# Mutating a nanobody against a Bacteroidota cupin

The target was a cupin type-2 domain-containing protein from unclassified Bacteroidota.

Target sequence: MKIAGNIFNSSINQNDPSEVFDTLFDGSVKIERILSSGHTTPGGQWYDQPADEWVLLIQGSAKLLFAENEEVTLEAGDYIFIPAHQKHRVSYTSSEPSCIWLAIHGQLKNIFLQK

Starting nanobody, numbered sequentially along the chain: QVQLQESGGGLVMTGGSLRLSCAVSGRTDSIKAAAWFRQAPGKEREFVSGMDWSTEGRYSADSVKDRFTISRDKTKNTVYLQMNSLKPEDTAVYYCAADKVNYGLAGFLEEQLDYWGQGTQVTVSS

Predicted starting complex, target first:
Amino acid sequence: MKIAGNIFNSSINQNDPSEVFDTLFDGSVKIERILSSGHTTPGGQWYDQPADEWVLLIQGSAKLLFAENEEVTLEAGDYIFIPAHQKHRVSYTSSEPSCIWLAIHGQLKNIFLQK
Amino acid sequence: QVQLQESGGGLVMTGGSLRLSCAVSGRTDSIKAAAWFRQAPGKEREFVSGMDWSTEGRYSADSVKDRFTISRDKTKNTVYLQMNSLKPEDTAVYYCAADKVNYGLAGFLEEQLDYWGQGTQVTVSS
Repeated sequence: MKIAGNIFNSSINQNDPSEVFDTLFDGSVKIERILSSGHTTPGGQWYDQPADEWVLLIQGSAKLLFAENEEVTLEAGDYIFIPAHQKHRVSYTSSEPSCIWLAIHGQLKNIFLQK
Repeated sequence: QVQLQESGGGLVMTGGSLRLSCAVSGRTDSIKAAAWFRQAPGKEREFVSGMDWSTEGRYSADSVKDRFTISRDKTKNTVYLQMNSLKPEDTAVYYCAADKVNYGLAGFLEEQLDYWGQGTQVTVSS
């Protein structure tokens, strides 16, 4: 058995102005590492996805804005479950330190709640 | 290289519907996201709707809230914008755009999209 990788790997090009995505697993669920640094969803844009998302903030701090002006602040180590079709956007991500996210996408209610 | 060509624009009455098409040609397997922008006369180009190809997540602008839906037909390499309940303020040139990167939490920024079509005119009359 061998180590598949390290989520703190910093070989990613730091000159790219957009978020950086690494697919860690792509099967019945998709697991991604996301690197962001001050990136936010532009004002007036809302994200709506067909899959459930479980997301952990490994490093940094961030704010998520949900419909009806509900804001959730995340610190390093926090995780949240975002159900499919829950509209949201990112209103803040820290740059020092930058954010490292681990996201799991899929039909997670079906997987996590199976008996 | 990737090329985008819009079609389906035209004149429509208030409350009507149109479907815009964006034919994607060239190295289509490299595309990870697509979006629609629009520009009214004398205004800056603004985001309308976008789609991440990997998660099939969709972004929408508040200005078109629930009236416009982006979709794609992977077999035809075509991106669509279904526009319903059209209003005079929707009058604009509509542009298709695409990019090789996924769009997650950051949404869609005009300066980050590499490929653009020439635009198609939509005119909504009262």

Every structure and effect described here came from computational prediction, not from measurement.

## Phe108→Pro

Given Phe108→Pro in CDR3, the nanobody was predicted to bind worse than its parent, the best design so far (here, the starting sequence). The backbone of Phe108 had hydrogen-bonded to target Gln45, whereas the mutant could not be placed reliably. Proline lacks an amide hydrogen and restricts the backbone, and either property may have disturbed the loop.

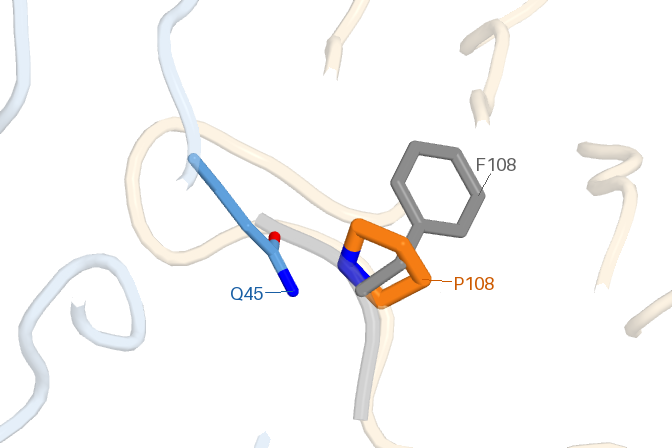
Phe108→Pro beside target Gln45, with the old side chain in gray, the new one in orange and the target in blue. The close-ups each come from a single predicted structure, whose polar contacts are dashed; the description keeps to bonds found in a majority of the models.

## Glu56→Trp

The binder bearing Glu56→Trp in CDR2 underperformed the parent in the predictions. Glu56 had rested against target Pro50. Tryptophan often stacks well on proline, but no dependable pose emerged, perhaps because the ring was too bulky for this spot.

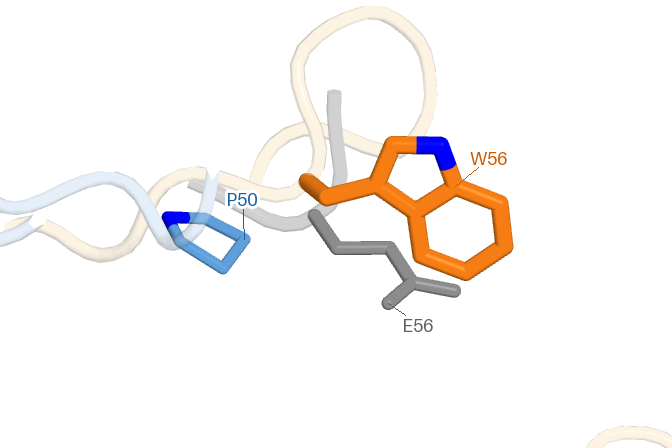
Glu56→Trp beside target Pro50.

## Ala106→Pro and Phe108→Tyr

The CDR3 double mutant Ala106→Pro and Phe108→Tyr was compared with the parent, and its predicted binding was judged worse. Ala106 had touched target Glu19 and hydrogen-bonded to it through the backbone, while Phe108 had bonded to target Gln45. The mutant's placement was uncertain. Proline's missing amide hydrogen was a plausible cause, but neither mutation was tried alone.

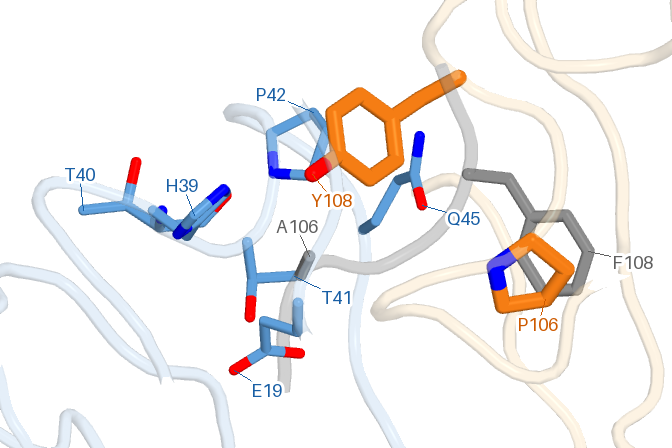
Ala106→Pro and Phe108→Tyr laid onto the parent's pose, near target Glu19, Thr41, Pro42 and Gln45.

## Tyr59→Glu and Leu105→Asp

With Tyr59→Glu in CDR2 and Leu105→Asp in CDR3, affinity was estimated to be far lower than the parent's. Tyr59 had lain against target Trp46 and Tyr47, and Leu105 against target Val90 and Trp101. No trustworthy pose remained. Burying carboxylates against such nonpolar surfaces was probably costly, although the blame could not be divided between the two.

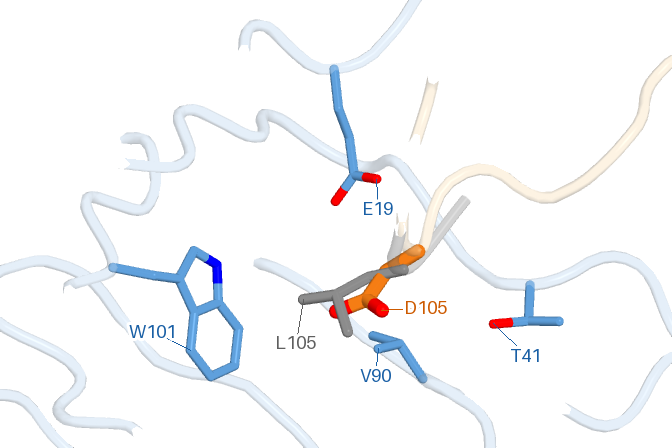
Leu105→Asp laid onto the parent's pose, with target Glu19, Thr41, Val90 and Trp101.

## Tyr59→Phe

The next change was Tyr59→Phe, and the computed outcome for binding was an improvement. The ring kept its contact with target Tyr47 and traded Trp46 for Thr41. In CDR3, Leu105 also reached target Tyr47, and Ala106 shifted its packing from target Glu19 to His39. Dropping the hydroxyl may have let the ring settle without burying a polar group. This mutant became the parent.

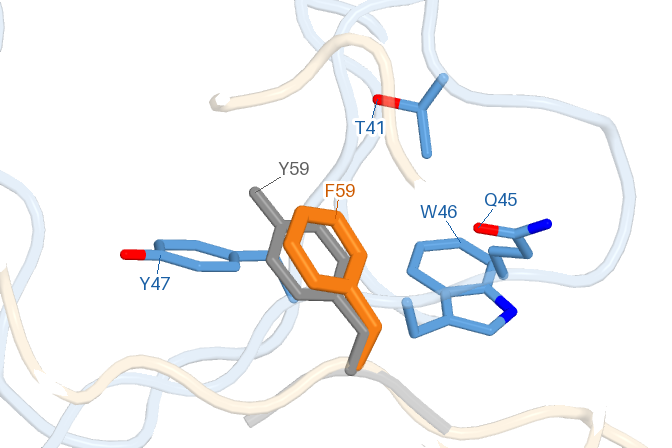
Tyr59→Phe among target Thr41, Gln45, Trp46 and Tyr47.

## Asp52→Leu

Relative to the parent, Asp52→Leu in CDR2 made the modelled interaction stronger. Asp52 had made no consistent contact with the target, whereas leucine leaned on target Tyr47. A hydrophobic side chain likely suited that aromatic ring better than a charged one. Leu52 was carried forward.

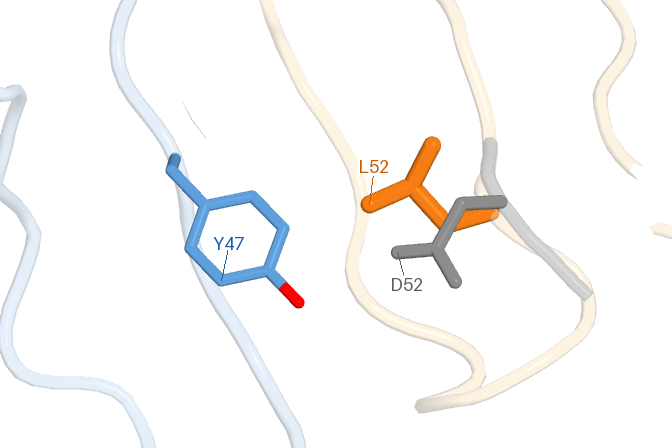
Asp52→Leu beside target Tyr47.

## Leu105→Phe

Given Leu105→Phe, the binder was expected to hold the target less well. The backbone hydrogen bonds to target Glu19 and Thr41 survived, and binder Ala106 gained one to Glu19. The side chain still touched target Val90 but exchanged Tyr47 for Trp101. That trade may have been unfavorable here, though the contacts gave no clear explanation. The parent kept its leucine.

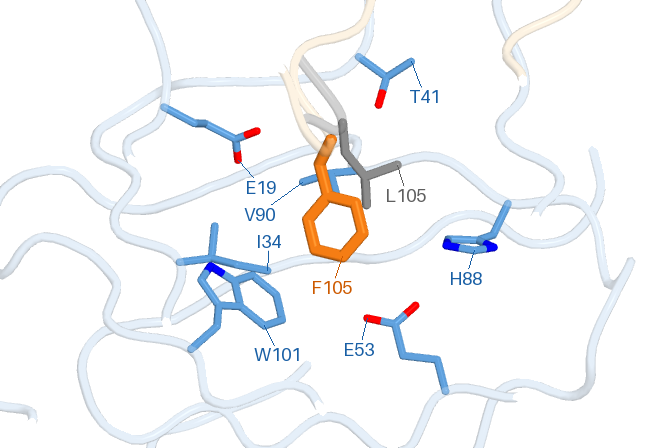
Leu105→Phe with target Glu19, Thr41, Val90 and Trp101 among its neighbors.

## Phe59→Tyr

The binder bearing the reversion Phe59→Tyr fell short of the parent in predicted binding. Both rings contacted target Thr41 and Tyr47, but binder Leu105 moved off Tyr47 and onto target Glu19 and Trp101. Phenylalanine had now beaten tyrosine both with and without Leu52, which suggested that the hydroxyl itself was unwelcome.

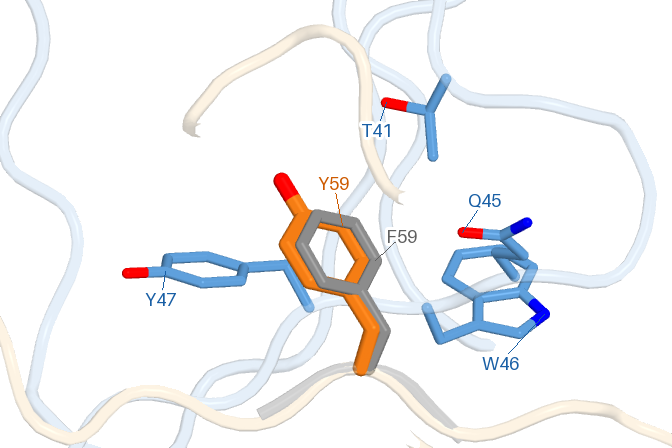
Phe59→Tyr among target Thr41, Gln45, Trp46 and Tyr47.

## Arg58→Thr

When the CDR2 mutant Arg58→Thr was set against the parent, its computed binding was judged about equivalent. Both residues formed a backbone-to-backbone hydrogen bond with target Asp48. Such a bond needs no particular side chain, which probably explained the tolerance. Arg58 stayed.

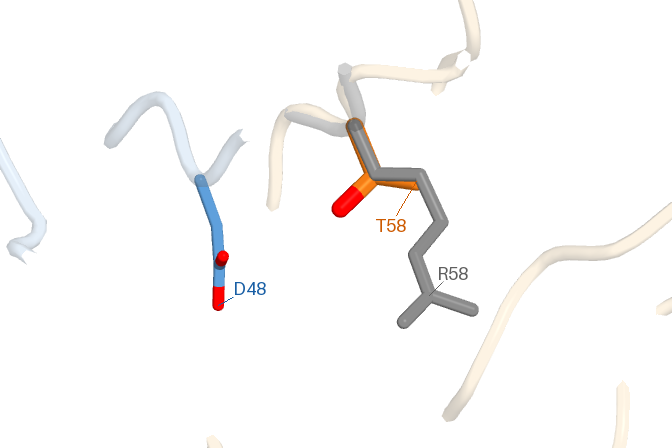
Arg58→Thr beside target Asp48.

## Tyr103→Arg and Gly104→Arg

The affinity of the CDR3 double mutant Tyr103→Arg and Gly104→Arg was estimated to be higher than the parent's. Tyr103's contact with target Ser18 disappeared, and both arginines only grazed target Glu19 and Phe21, as Gly104 had. Binder Leu105 moved from target Tyr47 to Glu19, and the backbone of binder Ala106 gained a hydrogen bond to that glutamate.

Added positive charge may have complemented the nearby acidic residues, but these light contacts did not settle the reason or show which arginine mattered. Both were carried forward.

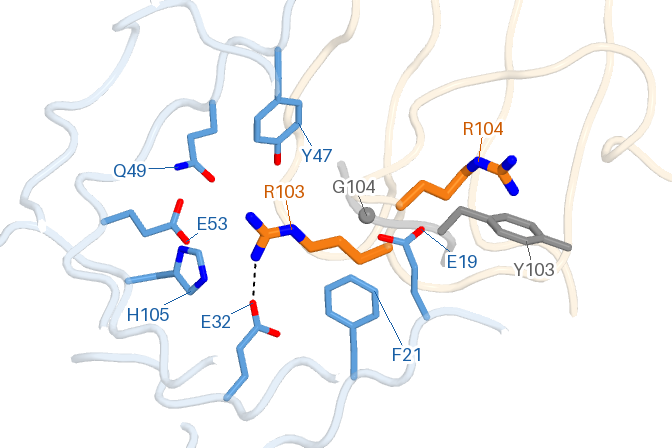
Tyr103→Arg and Gly104→Arg near target Glu19, Phe21, Glu32, Tyr47 and Glu53.

## Gly57→Tyr

Gly57→Tyr was introduced into CDR2, and the predicted result was a steep decline in binding. Glycine had only brushed the target from Tyr47 to Pro50. Tyrosine pressed against target Phe21, Tyr47, Gln49 and His105, and hydrogen-bonded to Glu32 and His105. However, the whole pose shifted, and binder Leu52 and Thr55 both lost their hold on target Tyr47. Glycine's small size seemed to permit a fit worth more than the new contacts.

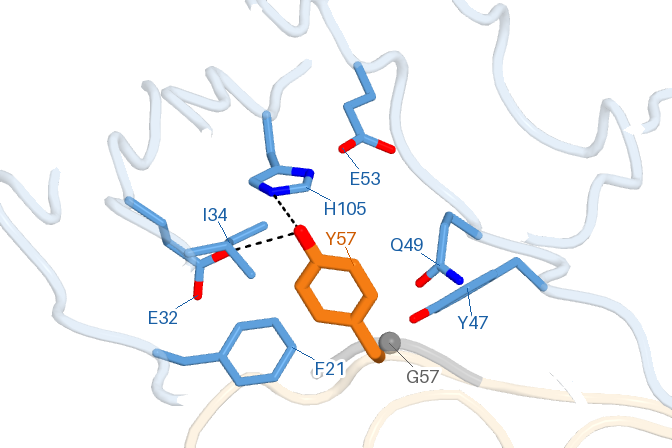
Gly57→Tyr, with the parent laid onto the mutant's pose, near target Phe21, Glu32, Tyr47, Gln49 and His105.

## Gly107→Leu

Compared with the parent, Gly107→Leu in CDR3 made the computed interaction far weaker. Neither residue did more than skim the target around Pro42. Nearby, though, binder Leu105 lost its backbone hydrogen bonds to target Glu19 and Thr41, and Ala106 lost its bond to Glu19. A new salt bridge from binder Arg103 to target Asp16 did not make up the difference. The loop probably needed glycine to present its backbone to the target.

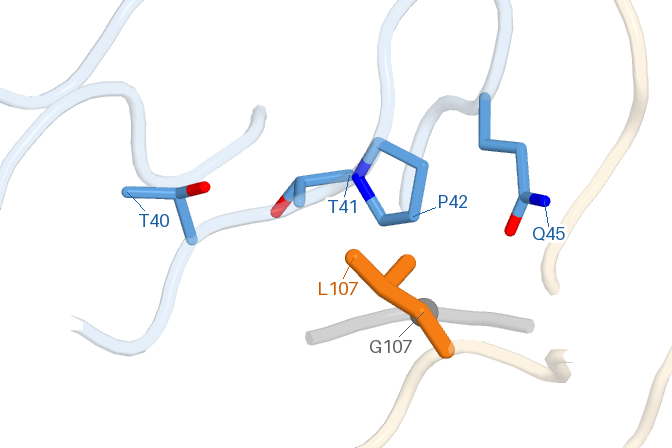
Gly107→Leu beside target Thr40, Thr41, Pro42 and Gln45.

## Phe59→Ile

With Phe59→Ile, the nanobody was predicted to bind far worse. Isoleucine kept contact with target Tyr47 and added Gln45 and Trp46, but lost Thr41. A shorter, branched side chain apparently could not replace a flat ring, even though both were hydrophobic.

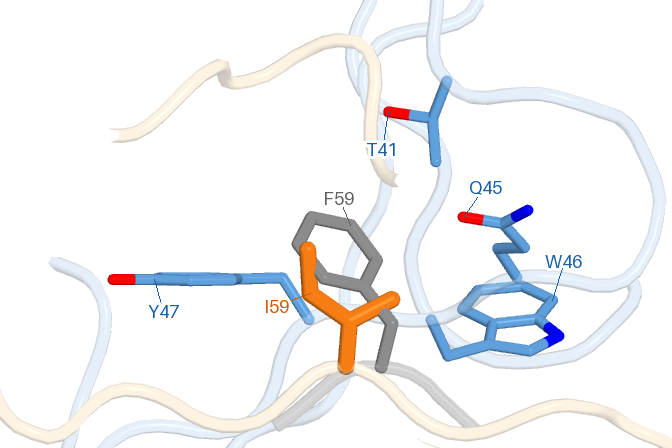
Phe59→Ile among target Thr41, Gln45, Trp46 and Tyr47.

## Thr55→Leu and Arg104→His

The binder carrying Thr55→Leu in CDR2 and Arg104→His in CDR3 trailed the parent in modelled binding. Leu55 touched target Lys30 and His105 but could not make threonine's hydrogen bond to Tyr47. His104 sat against target Phe21 and Tyr47 and formed a backbone bond to Glu19, where arginine had made only glancing contact. The lost hydrogen bond, the reduced positive charge or both could have been responsible.

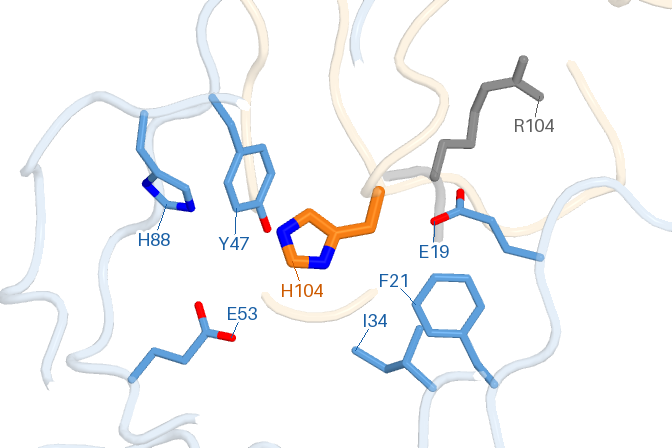
Arg104→His near target Glu19, Phe21, Tyr47, Glu53 and His88.

## Leu105→Phe alongside Arg103 and Arg104

Leu105→Phe was assessed again, now against the parent containing Arg103 and Arg104, and its predicted binding was judged better. Phenylalanine kept leucine's contacts with target Glu19 and Val90, reached Ser36 and Trp101, and added a backbone-to-backbone bond with Thr41. Binder Arg104 also gained contact with target Ile34.

The same mutation had lost earlier, so the neighboring arginines seemed to have changed how the loop sat. This time, for instance, leucine had no contact with target Tyr47 to give up. Phe105 joined the parent.

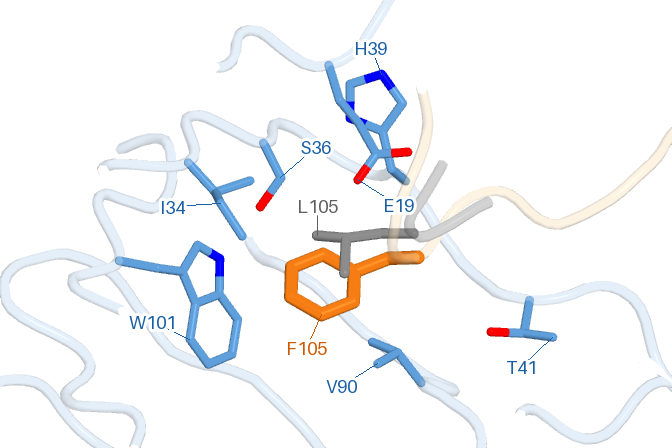
Leu105→Phe near target Glu19, Ile34, Ser36, Thr41, Val90 and Trp101.

## Arg58→Leu

The Arg58→Leu mutant's affinity was estimated to be close to the parent's. The backbone bond to target Asp48 persisted, and binder Phe105 picked up a contact with target His39. Charged, polar and hydrophobic residues had now performed alike at position 58, consistent with a role played mainly by the backbone. The parent was unchanged.

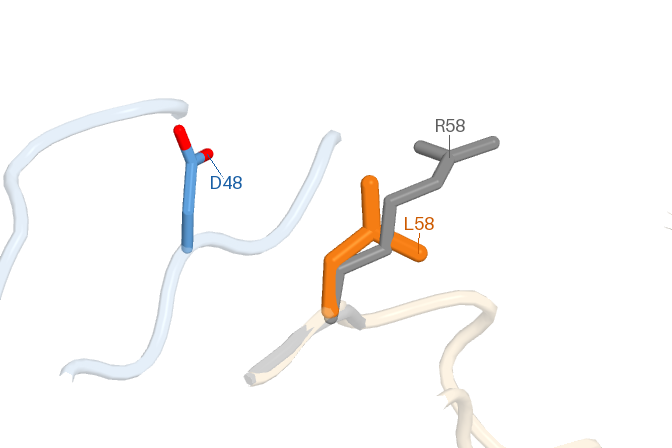
Arg58→Leu beside target Asp48.

## Phe105→Ala

Phe105→Ala came next, and the computed outcome was essentially no change in binding. Alanine gave up packing against target Glu19, Ser36 and Trp101, kept Val90 and added His39, while binder Arg104 lost target Ile34. The backbone bonds to target Glu19 and Thr41 all remained. Those bonds may have mattered more than the ring, and bulk alone could not explain phenylalanine's earlier gain over leucine. Phe105 was retained.

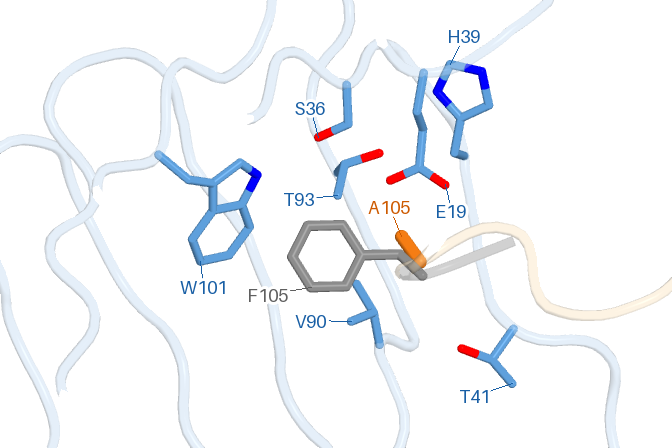
Phe105→Ala near target Glu19, Ser36, His39, Thr41, Val90 and Trp101.

## Phe59→Trp and Asn102→Arg

Relative to the parent, Phe59→Trp in CDR2 with Asn102→Arg in CDR3 left the predicted interaction neither clearly stronger nor weaker. Trp59 kept target Tyr47 but lost Thr41. Arg102 still touched target Phe21 and formed a salt bridge with Glu32, yet it also approached the like-charged Lys30. Binder Leu52 and Thr55 lost their contacts with target Tyr47. Gains and losses may have cancelled, and neither mutation was kept.

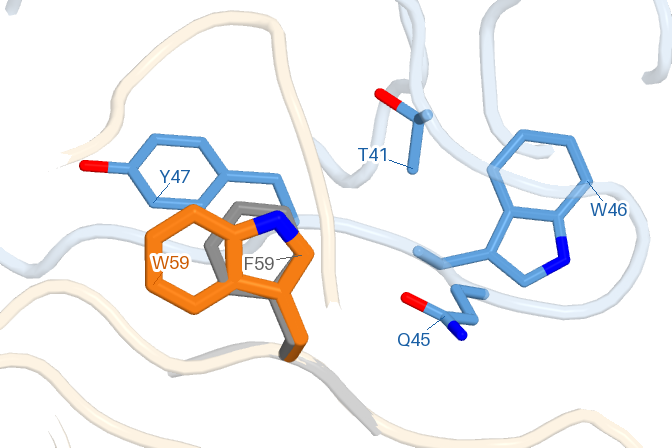
Phe59→Trp among target Thr41, Gln45, Trp46 and Tyr47.

## The resulting design and what the target wants

The best design carried Asp52→Leu, Tyr59→Phe, Tyr103→Arg, Gly104→Arg and Leu105→Phe. It was predicted to bind far better than the starting nanobody, with a confidently modelled interface.

Final sequence: QVQLQESGGGLVMTGGSLRLSCAVSGRTDSIKAAAWFRQAPGKEREFVSGMLWSTEGRFSADSVKDRFTISRDKTKNTVYLQMNSLKPEDTAVYYCAADKVNRRFAGFLEEQLDYWGQGTQVTVSS

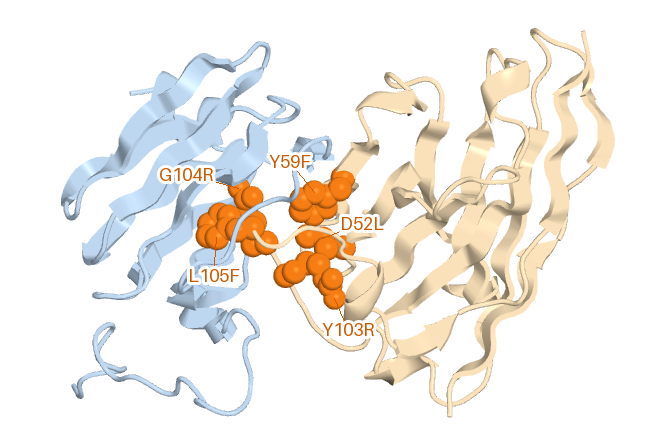
The final complex, with the target in pale blue, the binder in pale orange and the side chains that differ from the start as orange spheres.

The predictions favored a binder that met this target with its backbone in two places. In one, binder Arg58, Ser60 and Asp62 paired with the backbone of target Asp48, Trp46 and Gly44, supported by a salt bridge from binder Asp66 to target Lys87. In the other, the backbone of binder residues 104 to 106 and 108 bonded to target Glu19, Thr41 and Gln45. Some side chains along these stretches had latitude: position 58 accepted arginine, threonine or leucine, and position 105 did about as well with alanine as with phenylalanine once the neighboring arginines were present.

Around target Tyr47, the predictions were more selective. They favored a hydrophobic leucine at binder position 52 and an aromatic ring without a hydroxyl at 59, with Thr55 supplying a hydrogen bond. They also favored the arginine pair at 103 and 104. In the final model, Arg104 formed a salt bridge with target Glu53 and a hydrogen bond with His88, although its contribution was never isolated.

The clearest things to avoid were bulky replacements for binder Gly57 and Gly107, and isoleucine at 59. The predictions also argued against tryptophan at 56 and proline at 108 and, from double mutants only, against proline at 106 and acidic residues at 59 and 105.